Scientist: The target is a DUF2577 domain-containing protein from Betaproteobacteria, and the site consists mainly of beta strands, with a few loop residues. The binder is a nanobody, numbered sequentially along its chain.

Target sequence: MESFKLSGQEGLIGTTIQIVIDKEAWLTRNKFEISSDFVGFIPKDALGARGKADEDKYPARGVPVDFDYGIVQSKCDIATRSSGVMRPRDNSGMSKFLKYSNAKIGDVVCITKTGERSFKIALVRR

Starting nanobody: QVQLQESGGGTVQPGGSLKLSCSAAPETTIRFLIMGWFRQAPGQEREFVAGIVLVVDFRYYADSVKGRFTISRDNAMNAVYLQMNSVKAEDTAVYYCAAARRGTLLANEKSYDYWGQGTQVTVSS

Co-folded model of the target and the binder:
Amino acid sequence: MESFKLSGQEGLIGTTIQIVIDKEAWLTRNKFEISSDFVGFIPKDALGARGKADEDKYPARGVPVDFDYGIVQSKCDIATRSSGVMRPRDNSGMSKFLKYSNAKIGDVVCITKTGERSFKIALVRR
Amino acid sequence: QVQLQESGGGTVQPGGSLKLSCSAAPETTIRFLIMGWFRQAPGQEREFVAGIVLVVDFRYYADSVKGRFTISRDNAMNAVYLQMNSVKAEDTAVYYCAAARRGTLLANEKSYDYWGQGTQVTVSS
């Protein structure tokens, strides 16, 4: 079993996952995605269905978590595909973050777990 | 070659205080994601003490030092500090500074690519 699944959410506090921006579509749409490899990083009850087709595996909405992008804060669940690919459901915060930081290909979105249901997001330049 | 340098080690009485410093020398353009302090007492495995995720200023502590030690950083430099208060005999150890550009697990020594030589802290009457 992966450490994310076994540790419980408190045991993951301080952990940072890194998401390389390697798709132009993410920059033109001002969004990023979180790989299914990190599903255990997120509280299980926060995983909601991305769309109708994903409701076989996830409830229509999960229980919200807190995202601190610095310039903006957002509270939302995680929009999850049946594949496990995830995205914060609130597009507004994520879009402001990527625009304000002037994100570019090769930059790294760092997501740090600061509490059981809270995350802080920052960009690190390549 | 980036090299971490610790300073501030020495002898301190129980209940006393000591401040450790760590910086990259020579200073470089490398931007670390995480920096941390580990310690190793004779006959013991090296253990995590405190760490910081620099980009978000998130600080995390081992239970054995929580409330007594404070990690801090210099925003202008790749430098971190460990303020040790209310020290105990069991804090006696060689303290190591560590850093990584891409480390994920703050408390896992395998996440760190750069290490200092260590500085001795001795808590004695």

What does V53S, in the nanobody's CDR2 loop, do?

Colleague: All structures and binding outcomes here are computational estimates, not measurements. The starting design is our incumbent, the best so far, but it cannot be placed reliably on the target, so V53 has no known contacts. The mutation is computed to be unfavorable. Placement remains uncertain with serine, leaving no structural explanation.

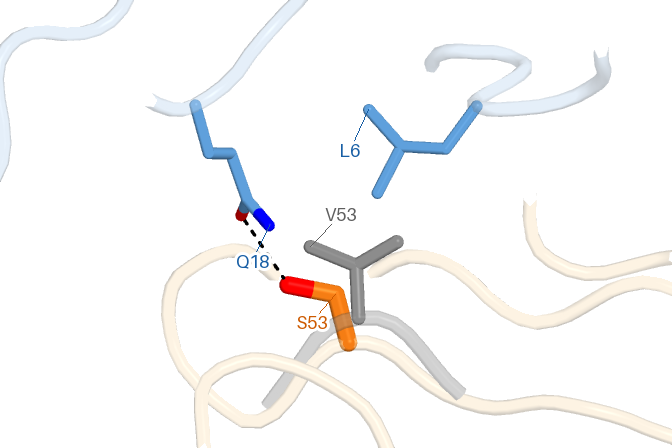
Binder V53S near target L6 and Q18, with the old binder overlaid on the new pose, the old side chain gray, the new one orange and target residues blue. These views use one predicted model apiece and draw its polar contacts as dashes; the text follows the consensus of the predictions, so the two can differ.

Scientist: What about R59T, which removes a positive charge from CDR2?

Colleague: The arginine's partners are likewise unknown. Predicted affinity is about the same, the binding mode stays unresolved, and the incumbent stands.

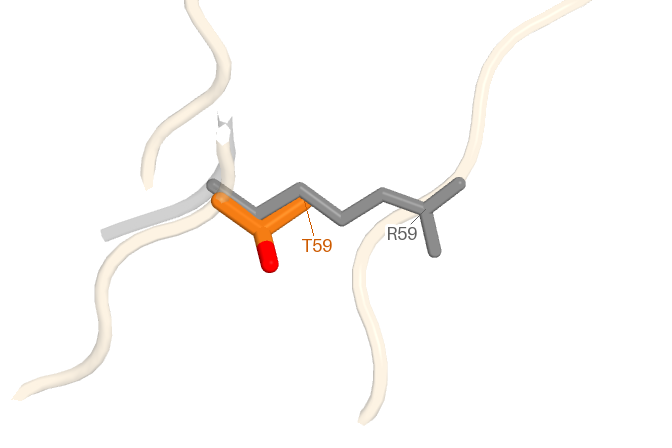
Binder R59T, with no target residue close enough to draw.

Scientist: And enlarging the neighboring ring with F58W?

Colleague: F58 has no dependable contacts at this stage. The predicted effect is negative. This candidate also lacks a trustworthy pose, so the cause is unclear.

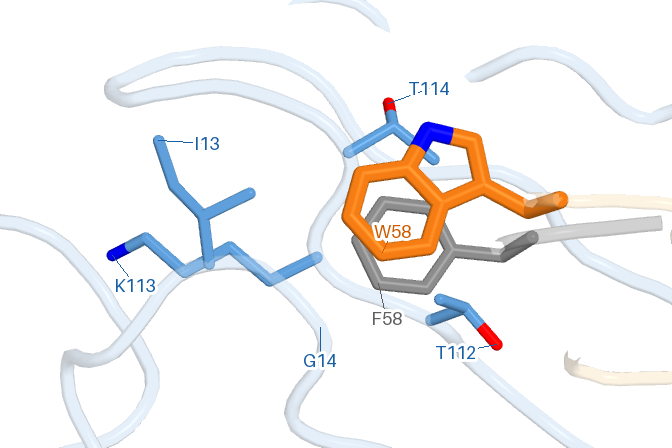
Binder F58W with target I13, G14 and T112 to T114.

Scientist: How does E109R, a charge reversal in CDR3, fare?

Colleague: No partner can be assigned to the glutamate. The mutation is predicted to be tolerated, with no real gain. Arginine does not settle the pose either, and it is not kept.

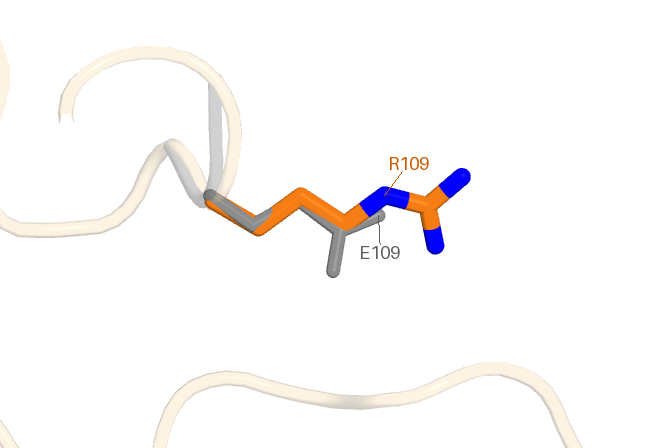
Binder E109R, with the old binder overlaid on the new pose and no target residue near enough to draw.

Scientist: L106V shortens a hydrophobic side chain in CDR3. What follows?

Colleague: The leucine's contacts are undefined too. Predicted affinity rises, and this candidate becomes the incumbent. A credible pose now appears, with V106 resting against target G14 and their backbones hydrogen bonded. Valine favors extended conformations, so it may help the loop pair with the target strand, while glycine's lack of a side chain allows a close approach.

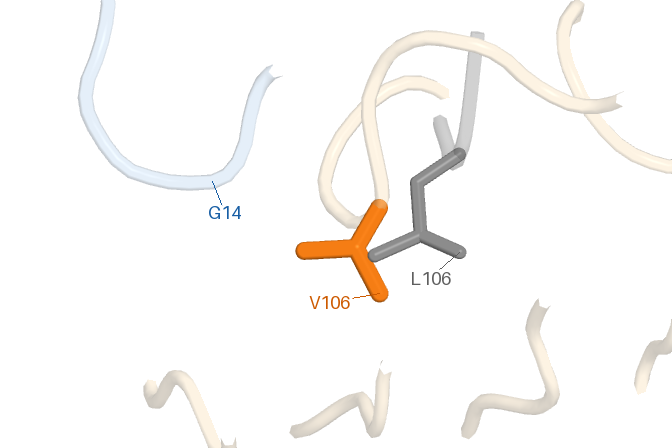
Binder L106V with target G14.

Scientist: With V106 in place, what does R102S do?

Colleague: R102, in CDR3, hydrogen bonds through its backbone to target Q18. The mutation is computed to be favorable and is carried forward. Serine makes the same bond, so the contacts do not explain the gain. Perhaps a long, charged side chain is a burden where only the backbone is used.

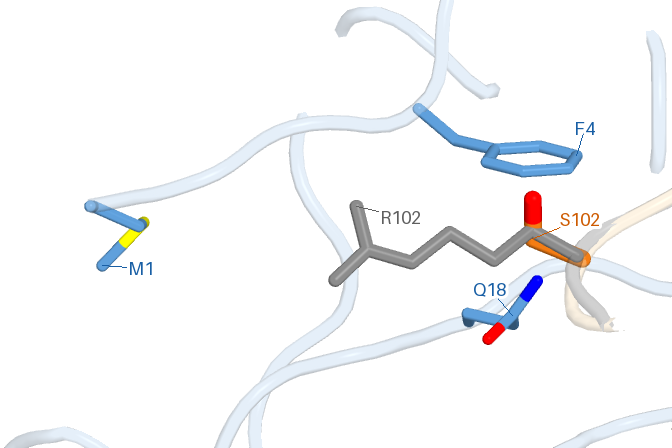
Binder R102S with target M1, F4 and Q18.

Scientist: Back in CDR2, what about V55W?

Colleague: V55 sits against target A122 and V124, a small hydrophobic patch on a strand. Predicted affinity falls sharply, and the nanobody can no longer be placed with confidence. Tryptophan is probably too bulky for the space valine occupies.

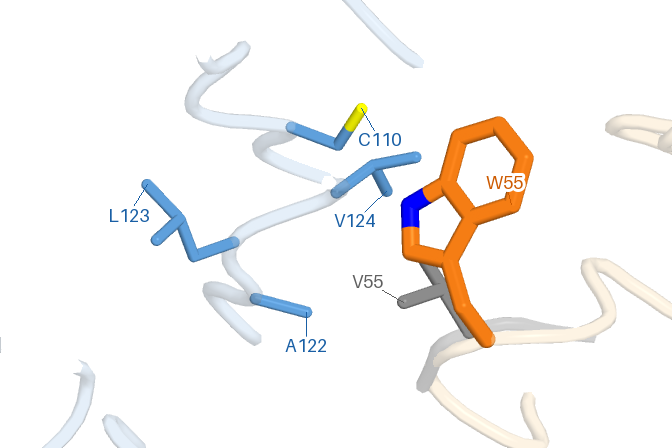
Binder V55W with target C110 and A122 to V124.

Scientist: And L33F, in CDR1?

Colleague: L33 touches target T16. The predicted effect is negative. Phenylalanine instead meets target M1, Q18, C110 and V124, and binder S102 loses its bond to Q18. The ring may shift the surrounding loops, so touching more residues need not mean a better fit.

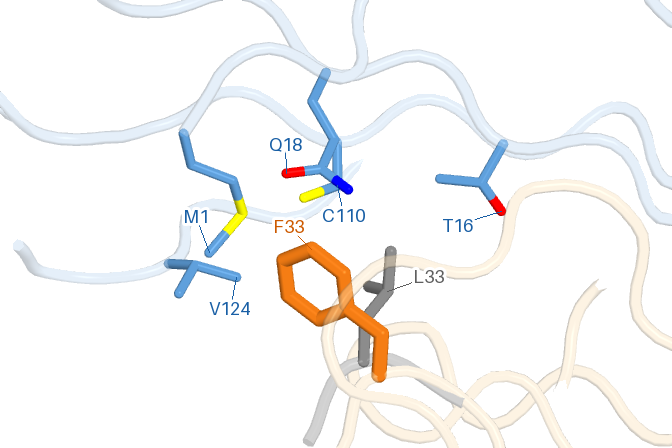
Binder L33F with target M1, T16, Q18, C110 and V124.

Scientist: What happens with T104R?

Colleague: T104, in CDR3, pairs backbone to backbone with target T16. The mutation is predicted to be severely damaging, and no reliable pose remains. Although arginine has the same backbone groups, beta-branched threonine may be better at holding them in a strand-like shape, and it needs less room.

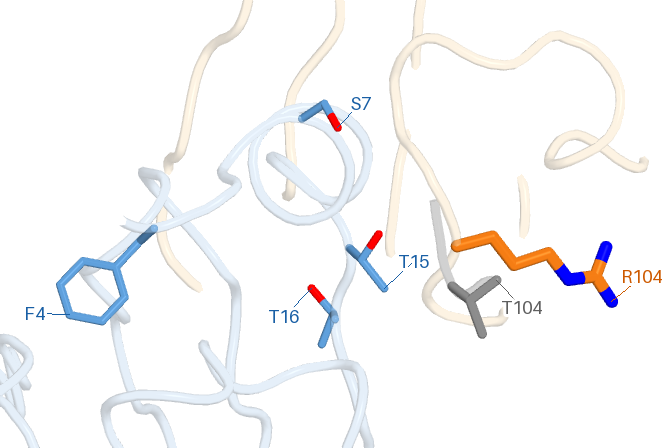
Binder T104R with target F4, S7, T15 and T16.

Scientist: F58Y adds a hydroxyl to the CDR2 ring. How does that compare?

Colleague: In the incumbent, F58 lies across target I13, G14, T112 and T114. Predicted affinity is far lower with tyrosine, and the binding mode becomes uncertain. A plausible reason is that this spot has neither room nor a hydrogen bond partner for the hydroxyl. Limited room would also fit the earlier tryptophan result.

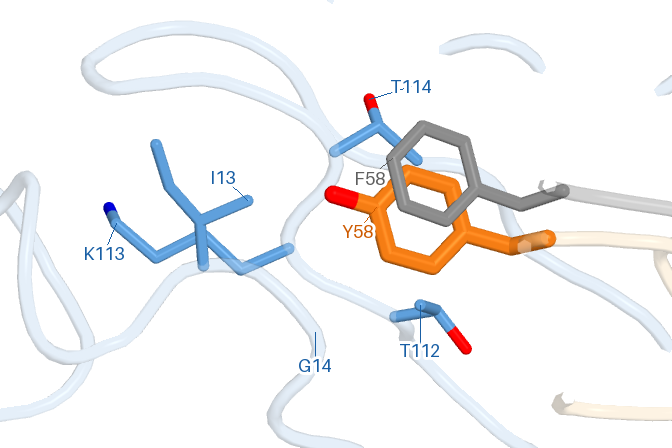
Binder F58Y with target I13, G14 and T112 to T114.

Scientist: What does the candidate with V55F show?

Colleague: It replaces the valine that contacts target A122 and V124. The mutation is computed to be unfavorable. Phenylalanine still reaches V124 but loses A122. Together with tryptophan, this suggests that a compact side chain seats on the patch better than an aromatic ring.

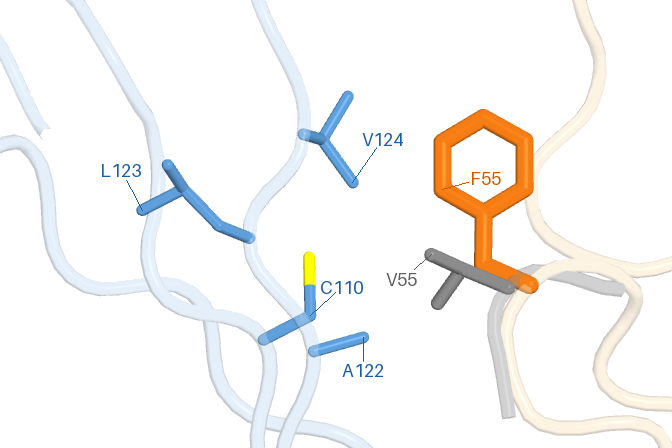
Binder V55F with target C110 and A122 to V124.

Scientist: L105N puts a polar residue into CDR3. What is the result?

Colleague: L105 leans against target Q9, L12 and G14. Predicted affinity rises greatly, making this the new incumbent. N105 hydrogen bonds to the backbone of target I13 and to T15, and also nestles against T15. Elsewhere, binder V56 gains contact with target I121, while binder S102 gives up its Q18 bond. The short amide probably satisfies polar groups along the strand, which leucine's side chain cannot do.

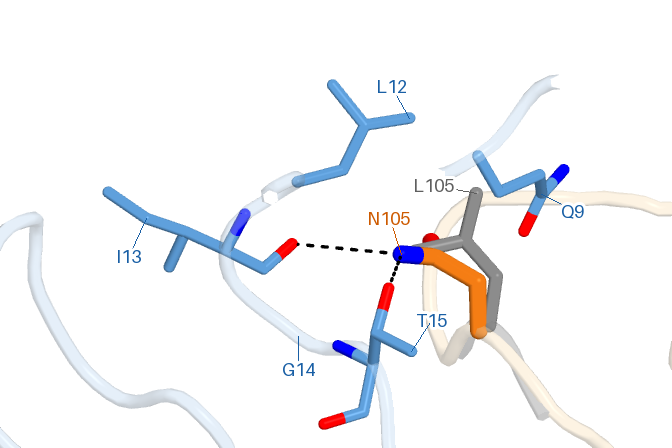
Binder L105N with target Q9 and L12 to T15.

Scientist: From there, what about V56I?

Colleague: V56, in CDR2, fits against target T112, K120 and I121. Predicted affinity is lower with isoleucine. It keeps those partners, adds target A122 and forms a hydrogen bond from its backbone to K120, so the contacts do not account for the loss. Crowding by the extra carbon is one possibility.

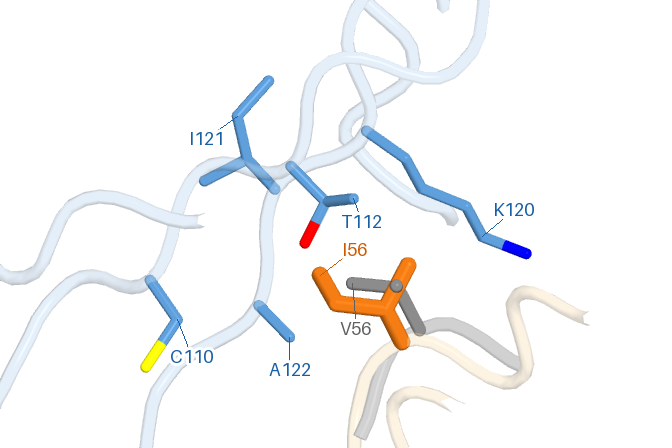
Binder V56I with target C110, T112 and K120 to A122.

Scientist: And Y60S, further along CDR2?

Colleague: Y60 covers target I13, a loop residue. The mutation is predicted to be damaging. Serine makes no lasting contact, and the losses spread: binder V56 leaves target I121, binder T104 leaves target F4, and binder V106 loses its backbone bond to target G14. The tyrosine ring may therefore brace the orientation of both loops.

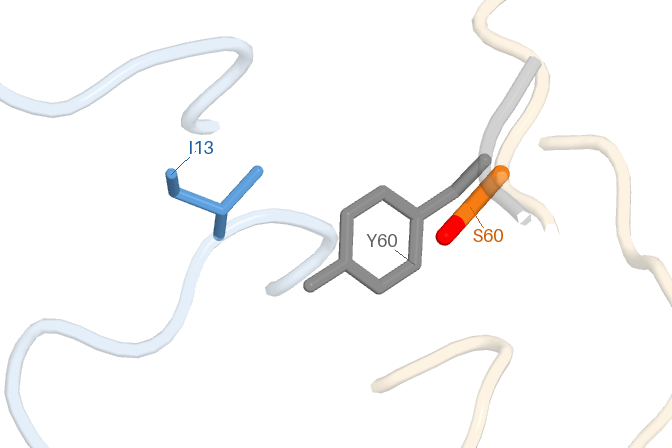
Binder Y60S with target I13.

Scientist: What does V106L do, restoring leucine now that N105 is beside it?

Colleague: V106 has both close packing and a backbone bond with target G14. Predicted affinity falls. Leucine keeps the bond but loses the packing, and binder N105 loses its bond to target I13, although binder S102 regains the one to target Q18. Backbone pairing is thus possible with either residue, and valine's advantage probably lies in a closer fit that also positions its neighbor.

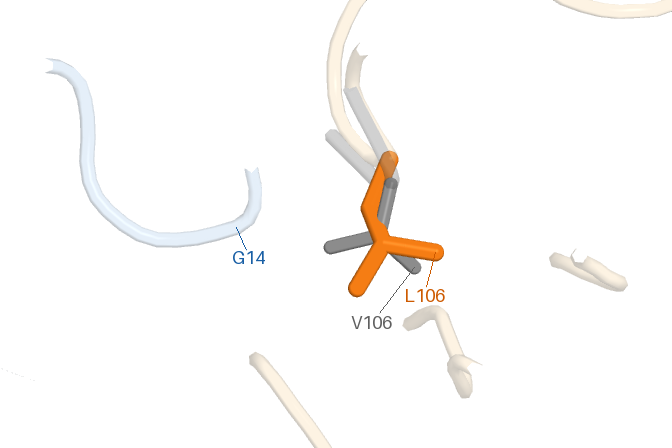
Binder V106L with target G14.

Scientist: How about V56L?

Colleague: The valine again starts against target T112, K120 and I121. The predicted effect is strongly negative, and the resulting pose is too doubtful to read. Both isoleucine and leucine add bulk, but leucine also moves the branch away from the backbone. Size and shape both seem to matter here.

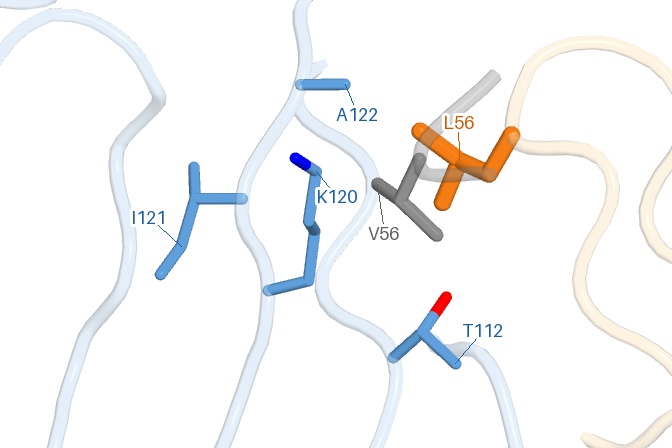
Binder V56L with target T112 and K120 to A122.

Scientist: And D57T, next door?

Colleague: D57 only grazes target K120. The mutation is computed to be highly unfavorable. Threonine brushes K120 just as lightly, and binder T104 loses contact with target F4, which hardly explains so large an effect. Aspartate may support the CDR2 turn or attract the lysine at a distance.

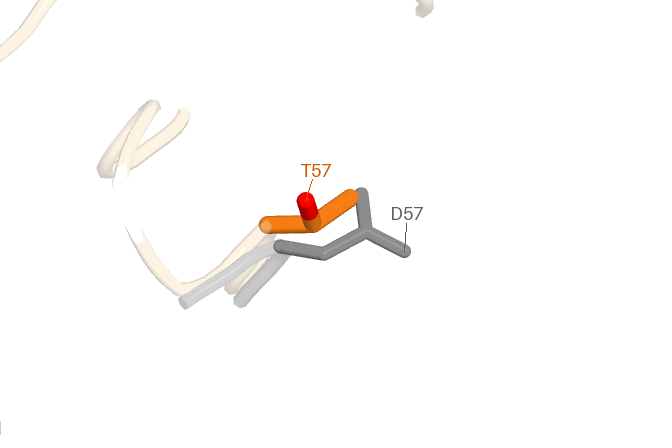
Binder D57T, with no target residue close enough to draw.

Scientist: Which candidate is best overall?

Colleague: The incumbent carrying R102S, L105N and L106V. Its predicted affinity is far higher than the starting design's, and its interface is modelled with confidence.

Final nanobody: QVQLQESGGGTVQPGGSLKLSCSAAPETTIRFLIMGWFRQAPGQEREFVAGIVLVVDFRYYADSVKGRFTISRDNAMNAVYLQMNSVKAEDTAVYYCAAARSGTNVANEKSYDYWGQGTQVTVSS

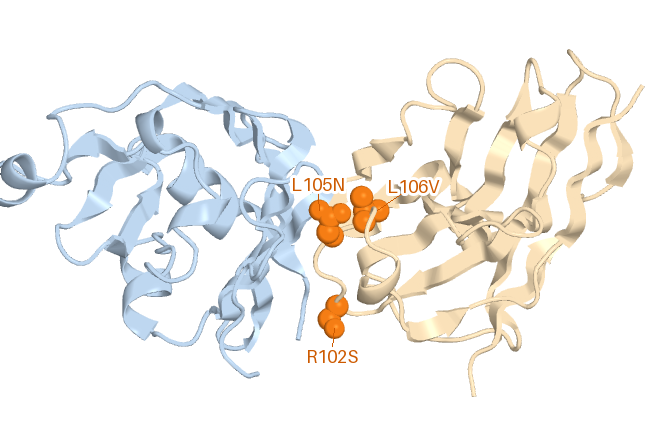
The whole final complex, with the target pale blue, the binder pale orange and side chains that differ from the start as orange spheres.

Scientist: So what does this target want from a binder?

Colleague: The predictions favor a CDR3 that pairs with the target strand from G14 to T16 and carries compact side chains. Beta-branched T104 and V106 supply the backbone bonds, and between them N105 offers a short amide to target I13 and T15. At binder position 102, small serine is preferred to arginine.

In CDR2, they favor closely fitted hydrophobic residues: V55 against target A122 and V124, V56 against target T112, K120 and I121, an unsubstituted F58 ring spanning target I13, G14, T112 and T114, and aromatic Y60 over target I13. They also favor keeping binder D57, despite its slight contact. The binder changes they argue against are extra bulk at 33, 55, 56, 58 or 106, arginine at 104, and serine at 53 or 60.